Designing a minibinder against a halobacterial output domain

The target was a Halobacterial output domain-containing protein from Natrialbaceae, possibly just one domain of it.

Target sequence: MDDCSTYSESVHHHYDWATTEPSMAIIGAIASLEEVTPADLSTTLDNTLYDYVDPEALDALVTADSRLVISFSIADYGVRITEDGLTIRYD

Starting binder sequence: QYNRLRIELLPSSEEEEEEEEEEEEEEEEIAEAIARLVRKMIERNGGTFVLISNPKLAKIFSDFAREISLFRSSKNYRAILDVFLRKA

Predicted structure:
Amino acid sequence: MDDCSTYSESVHHHYDWATTEPSMAIIGAIASLEEVTPADLSTTLDNTLYDYVDPEALDALVTADSRLVISFSIADYGVRITEDGLTIRYD
Amino acid sequence: QYNRLRIELLPSSEEEEEEEEEEEEEEEEIAEAIARLVRKMIERNGGTFVLISNPKLAKIFSDFAREISLFRSSKNYRAILDVFLRKA
């Protein structure tokens, strides 16, 4: 099977930031890409995720103004947060 | 390897003339959250690039960052705080 889109774009994940913390959504999305549980991710990328990103600050930023578009990197992943959800791609 | 933090503010509805309400508390809260993110990136990576596309927010962040001495090590940090001054 050869249709697995080979460019580095991952699926856009739709979230309601009123009910889901962005920091938790990022962990879940990266864990899915790594094919591990979120608990295993913290072992694999432990402190790297939270060392790169203060989860409370990220969550506060996203909820402060929904029109912000926030982009940064965690390890080799590019992360983009919009009011509609989350995009993660592998660079 | 330095991280890049990019903050864009999508345009609000063009119908708003200048509903200048005192939203300064919200802007300071945003600037403070950005500063916390930047501090973590500096601690982890020794520095980060910060691009803020909204000129008003960039200035508020710049003033706050200076006030709290966010960029303490001149060798290991980058801040692109003049983005609002560029006509890129």

Every structure and effect on binding here came from a prediction model, so each is presumably a reasonable guess, but none was measured.

We began with E8R/L9A/P11Q/I34L. On the binder's first strand, E8 paired backbone to backbone with the target's V69, and L9 lay against target R67 and L68. P11, in the following loop, had no steady partner, while I34, on the first helix, touched target L61. This candidate ranked far lower than the starting design, which remained the parent sequence. The model could not place it reliably, and with four swaps at once we could not yet tell which mattered.

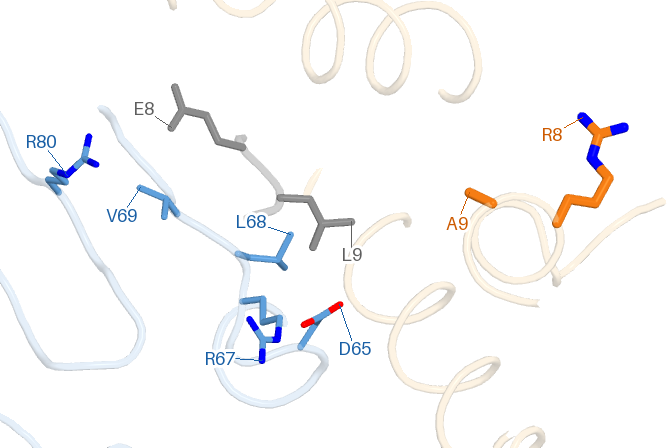
E8R/L9A is overlaid on the parent's pose near target D65, R67, L68, V69 and R80, with old side chains gray, new ones orange and target residues blue. Dashes in these pictures mark polar contacts in a single prediction; the text counts only contacts that most of the models share.

Next came L5Y alone, at a strand position where leucine rested on the target's F72. The swap was predicted to weaken binding greatly, and no dependable pose emerged. Perhaps this greasy spot had no room for a large ring tipped with a polar hydroxyl.

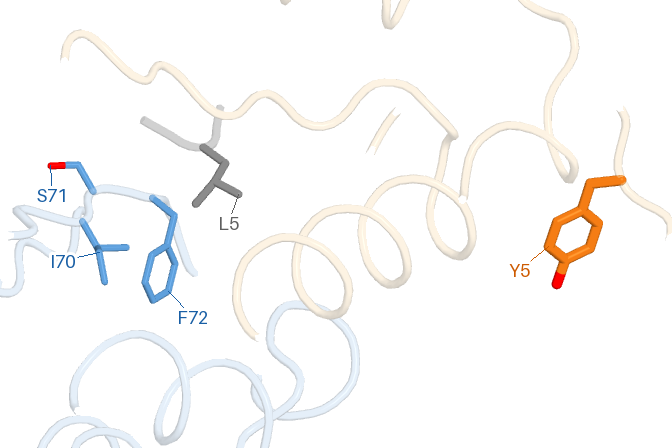
L5Y is overlaid on the parent's pose beside target I70, S71 and F72.

Then we looked at I34L by itself, changing the helix residue that touched target L61. It was predicted to be very harmful, again leaving the binder's placement uncertain. Leucine and isoleucine differ only in where they branch, so shape seemed to matter here as well as hydrophobicity. This swap alone could have accounted for the first candidate's result.

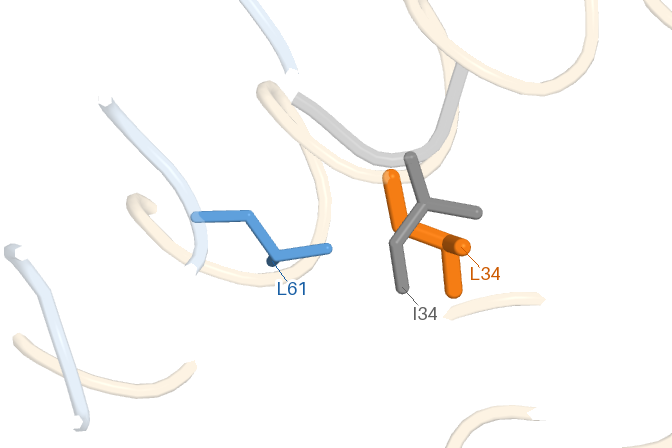
I34L is shown with target L61.

R4V changed a strand residue that only grazed the target's S71, F72 and S73. The candidate ranked higher and became the parent sequence. Valine still brushed S71 and F72, and the binder's L37 lost touch with target V53, so the contacts did not explain the gain. Valine favors strands, and it may have steadied the one that paired with the target.

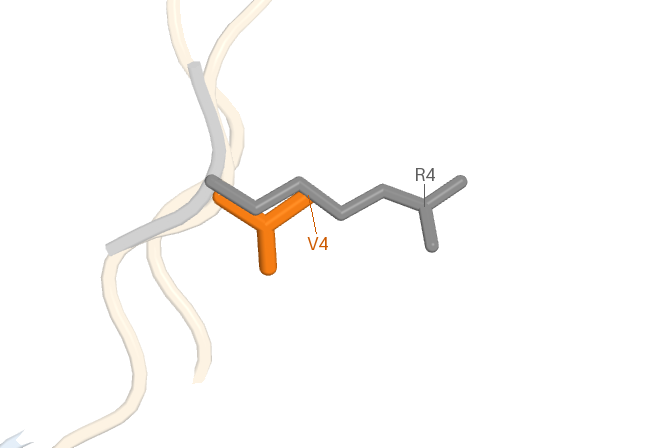
R4V is shown with no target residue close enough to draw.

In L5F/R6K/L9Y/R44Y, the first three swaps fell on the strand, where L5 met target F72, R6 shared a backbone hydrogen bond with target S71, and L9 met target R67 and L68. The helix residue R44 lay against target D51 and Y52. Together they were predicted to destabilize the complex severely. Yet those contacts survived, while F5 also reached target I70 and Y44 hydrogen bonded to target N47. Added contacts were evidently no guarantee. The rings may have crowded the interface, or R44's charge may have been missed beside the acidic D51.

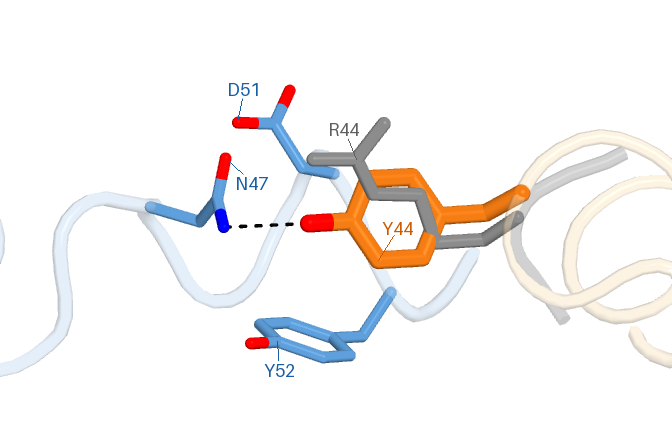
R44Y is shown among target N47, D51 and Y52.

I30V/L37I/M41Q ran along the first helix. I30 touched the target's L61, A64 and L68, L37 touched its A57 and L58, and M41 touched its F72. Binding was predicted to weaken. The shorter V30 kept only L61, I37 added target V53, and Q41 gave up F72 for a hydrogen bond to the backbone of target Y52. Thinner hydrophobic packing was a plausible cause.

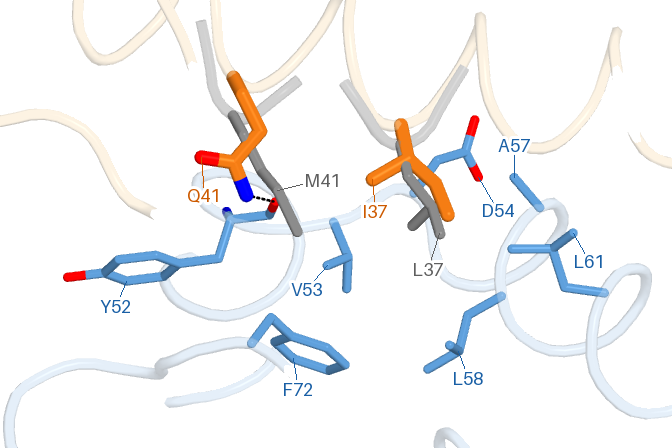
L37I/M41Q is shown with target Y52, V53, D54, A57, L58, L61 and F72.

The next candidate was L9F/E15F/I30Y/R44E. L9 sat against target R67 and L68, the loop residue E15 skimmed that same arginine, I30 nestled among target L61, A64 and L68, and R44 met target D51 and Y52. It ranked much lower, and the model found no convincing arrangement. Tyrosine may have overfilled the space at 30, and glutamate at 44 could have repelled D51, but neither was tested alone.

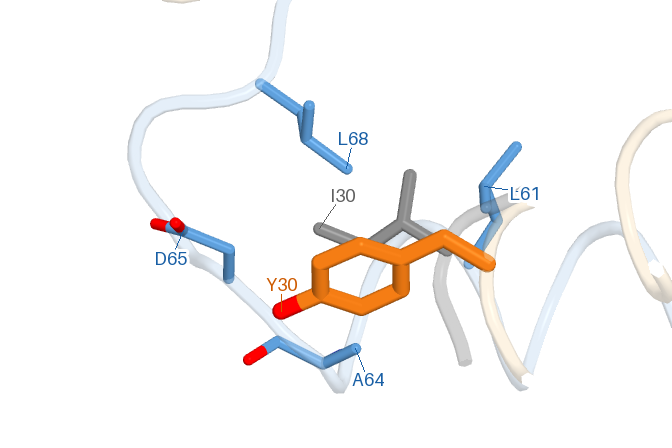
I30Y is shown with target L61, A64, D65 and L68.

L5I/R6V/I7S/E8R rewrote the middle of the strand. The side chains of L5 and I7 met target F72 and I70, and the backbones of R6 and E8 paired with target S71 and V69. The set was predicted to be highly harmful, with no trustworthy pose. Backbone bonds can outlast a change of side chain, so one suspect was the small, polar serine, a poor substitute for isoleucine against I70.

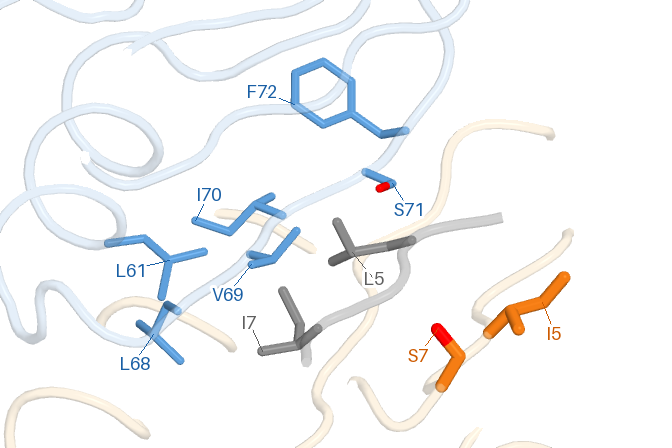
I7S/L5I is overlaid on the parent's pose near target L61, L68, V69, I70, S71 and F72.

L9I altered only the strand leucine beside target R67 and L68. It was predicted to be harmless but no help, and the parent sequence stayed. Isoleucine kept both partners, suggesting that this position was less particular about branching than position 34.

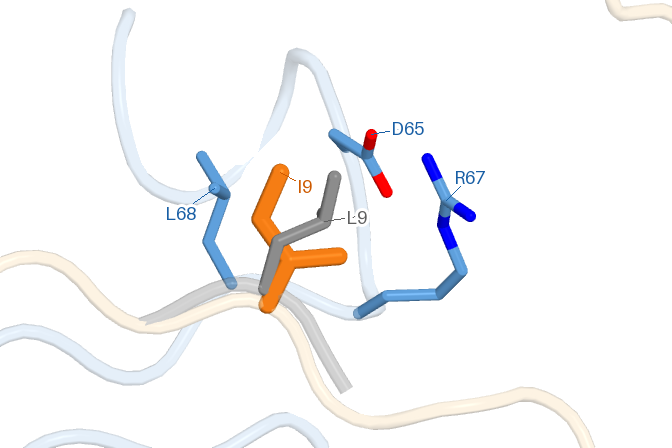
L9I is shown with target D65, R67 and L68.

L5P/E8A/E23P changed the leucine on target F72, the glutamate paired with target V69, and a helix residue with no regular target contact. The candidate was predicted to destabilize the complex badly, and its position could not be settled. Proline lacks a backbone NH and restricts the chain, so it could have disrupted the strand, the helix or both.

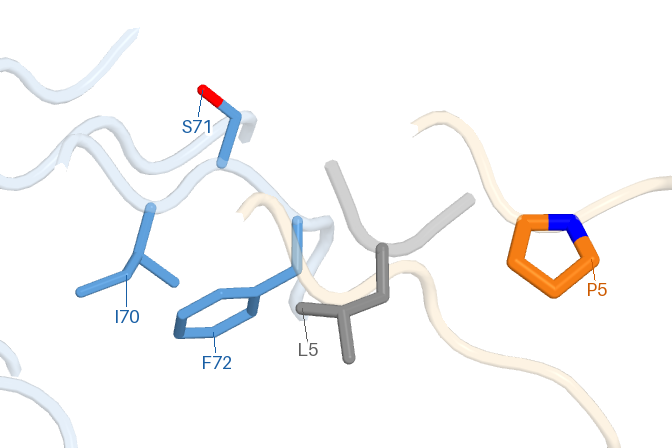
L5P is overlaid on the parent's pose beside target I70, S71 and F72.

With V4R/L5I/R36K/N45S, arginine returned to position 4, where valine brushed target S71 and F72, next to L5 on F72. On the helix, R36 formed salt bridges with target D54 and E56 and touched A57, while N45 grazed target Y52. The result ranked far lower and gave no reliable complex. Undoing R4V probably cost something, and lysine may have bridged the acids less well. L5I had now appeared twice in such candidates, though never alone.

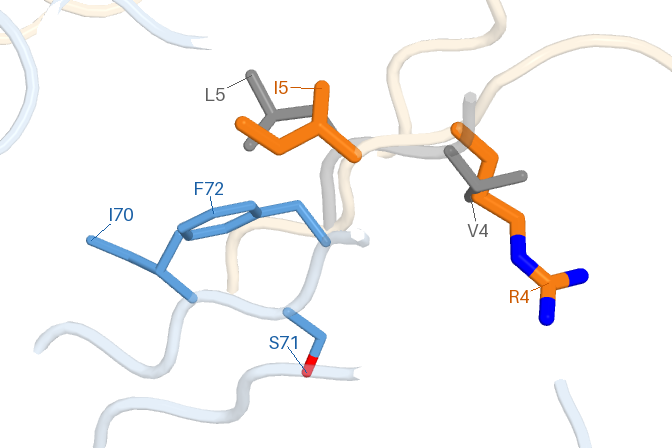
L5I/V4R is shown with target I70, S71 and F72.

Consider next L9K/L10Y/L37F. L9 met target R67 and L68, the loop residue L10 bonded to the backbone of R67 and touched target V69, and L37 rested on target A57 and L58. These swaps were predicted to weaken binding. K9 gained a salt bridge with target D65, and F37 reached target V53 and F72, but Y10 lost the backbone bond. The binder's I30 also left target L61, and its R36 left target D54. The larger side chains may have nudged the binder out of its seat.

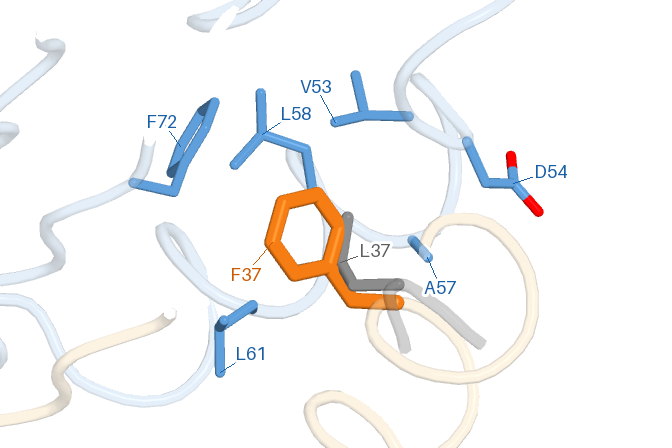
L37F is shown with target V53, D54, A57, L58, L61 and F72.

S12K/E29R/A33L involved a loop serine against target R67, a helix glutamate with no lasting partner, and a helix alanine on target L61. The combination was predicted to be helpful and became the parent sequence. L33 spread across target A57, A60 and L61, R29 lightly touched target A60 and A64, and K12 stayed against R67 despite their like charges. Leucine filling space that alanine had left open was an attractive explanation, though the credit belonged to the group.

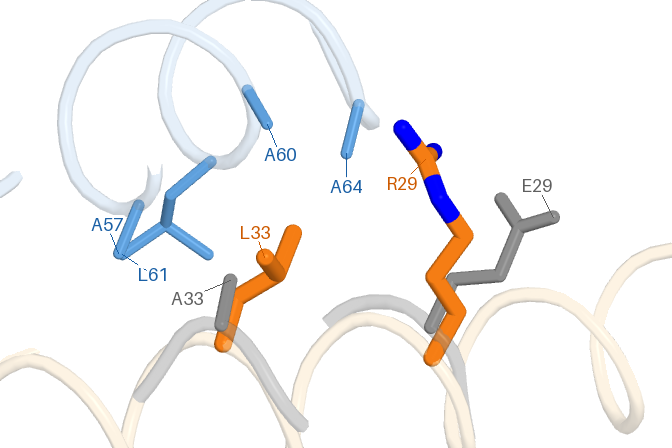
A33L/E29R is shown with target A57, A60, L61 and A64.

In N3Y/P11W/R36L, N3 near the binder's beginning hydrogen bonded to the backbone of target S73, P11 skimmed target R67, and R36 bridged target D54 and E56. The candidate ranked far lower. Y3 moved to target Y52 and W11 leaned on R67, but L36 lost its salt bridges and only grazed target A57. Binder I30 also lost target L61. Removing a positive charge from that acidic patch was one likely cost.

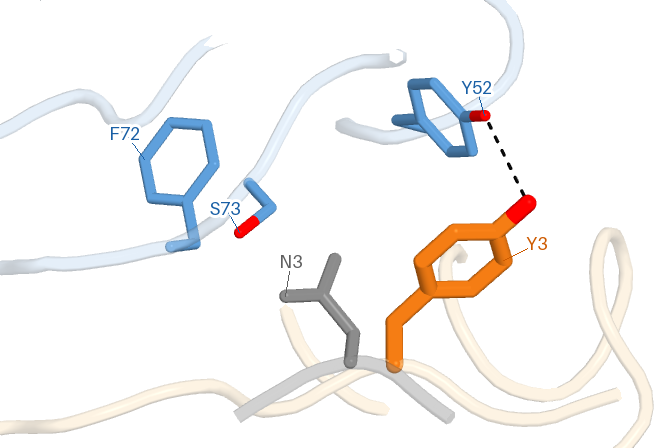
N3Y is shown with target Y52, F72 and S73.

K40R changed a helix lysine lying against target D51 and V53. It ranked about level with the parent sequence and was not kept. Arginine hydrogen bonded to the backbone of target Y50 and also reached Y52 and D54, while binder L33 lost target A57. The gains and the loss may have cancelled.

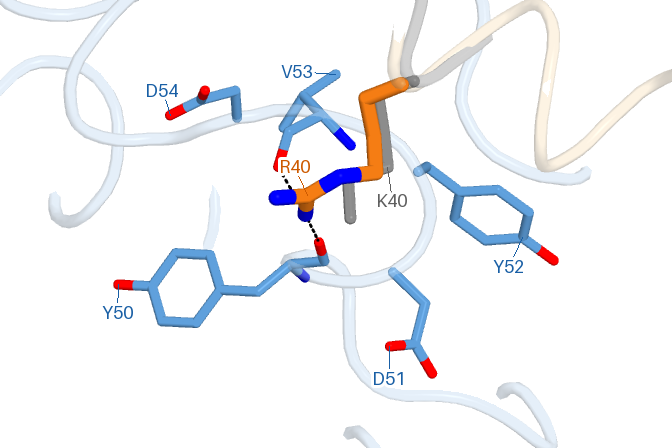
K40R is shown with target Y50, D51, Y52, V53 and D54.

N3P/E26K/K40R/K56M combined that swap with three others. N3 bonded to target S73, the helix residue E26 sat near the like-charged target D65, and K56, on the second helix, had no steady target contact. This candidate was predicted to strengthen binding, and all four swaps were carried forward. K26 formed a salt bridge with D65, R40 bonded to the backbones of target Y50 and V53, and neither P3 nor M56 held a target contact. Since K40R alone had made no difference, turning repulsion into attraction at 26 was the likeliest reason, though it was not isolated.

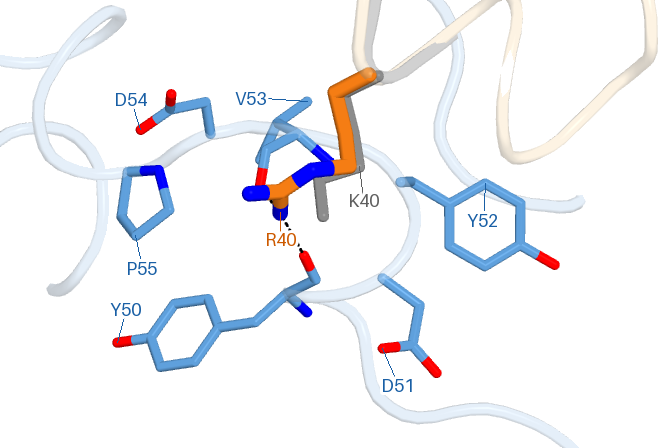
K40R is shown with target Y50, D51, Y52, V53, D54 and P55.

F64G removed a ring from the binder's second helix, where it had no regular contact with the target. The swap was predicted to destabilize the complex greatly. Glycine made no contact either, but elsewhere binder M41 lost target F72, and binder E8 no longer rested against target V69. The phenylalanine probably supported the binder's fold, and glycine also tends to loosen helices.

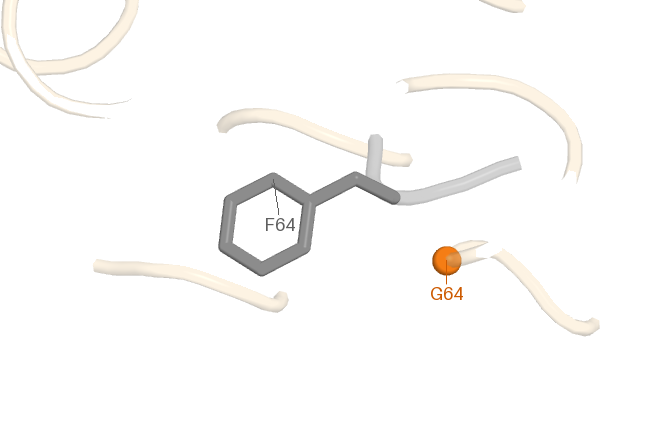
F64G is shown with the old binder overlaid on the new pose and no target residue close enough to draw.

L10I/K12R/M41K changed L10, which met target R67 and V69, K12, which also lay on R67, and M41, which touched target F72. It ranked lower and was set aside. I10 preserved its contacts and R12 remained by the like-charged R67, but K41 abandoned F72 to bond with the backbone of target S73. As with M41Q, trading hydrophobic contact for a hydrogen bond may have been a poor exchange.

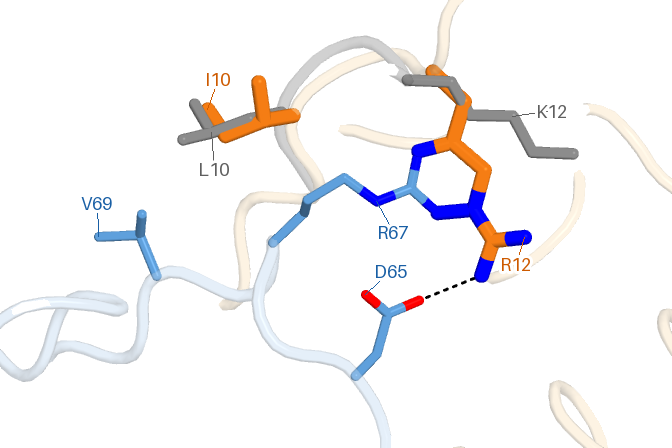
L10I/K12R is shown with target D65, R67 and V69.

The best design therefore carried N3P/R4V/S12K/E26K/E29R/A33L/K40R/K56M. It ranked far higher than the start, with a confidently predicted interface.

Final binder sequence: QYPVLRIELLPKSEEEEEEEEEEEEKEERIAELIARLVRRMIERNGGTFVLISNPMLAKIFSDFAREISLFRSSKNYRAILDVFLRKA

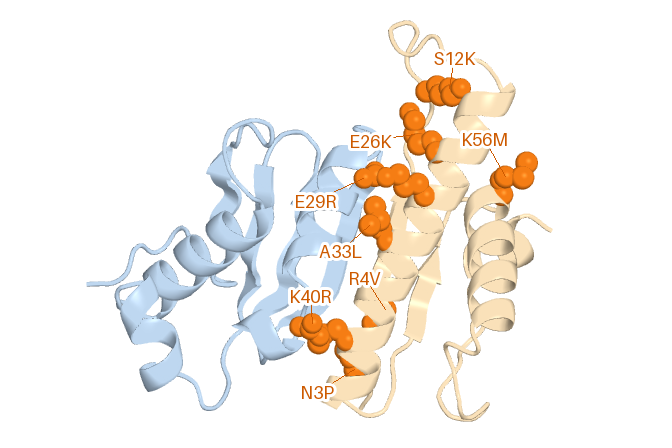
The final complex is shown with the target pale blue, the binder pale orange and the side chains that differ from the start as orange spheres.

So what did this target want? The predictions favored a binder strand and adjoining loop that paired through positions 6, 8 and 10 with the backbones of target S71, V69 and R67. Along it they favored valine at 4, leucine at 5 against target F72, isoleucine at 7 against target I70, and leucine or isoleucine at 9 against target L68. On the helix, they favored I30, L33, I34 and L37 over the target's hydrophobic surface around A57, L58 and L61, with M41 on target F72. Positive side chains suited the acidic rim: binder K26 by target D65, R36 by D54 and E56, and R44 and a lysine or arginine at 40 by D51.

The clearest things to avoid, each predicted to be harmful on its own, were tyrosine at 5, leucine at 34 and glycine in place of the binder's F64. Less certainly, because they came in groups, the predictions went against extra aromatic bulk at 9, 30 or 37, polar residues at 7 or 41, proline within the strand or helix, and losing the positive charge at 36 or 44.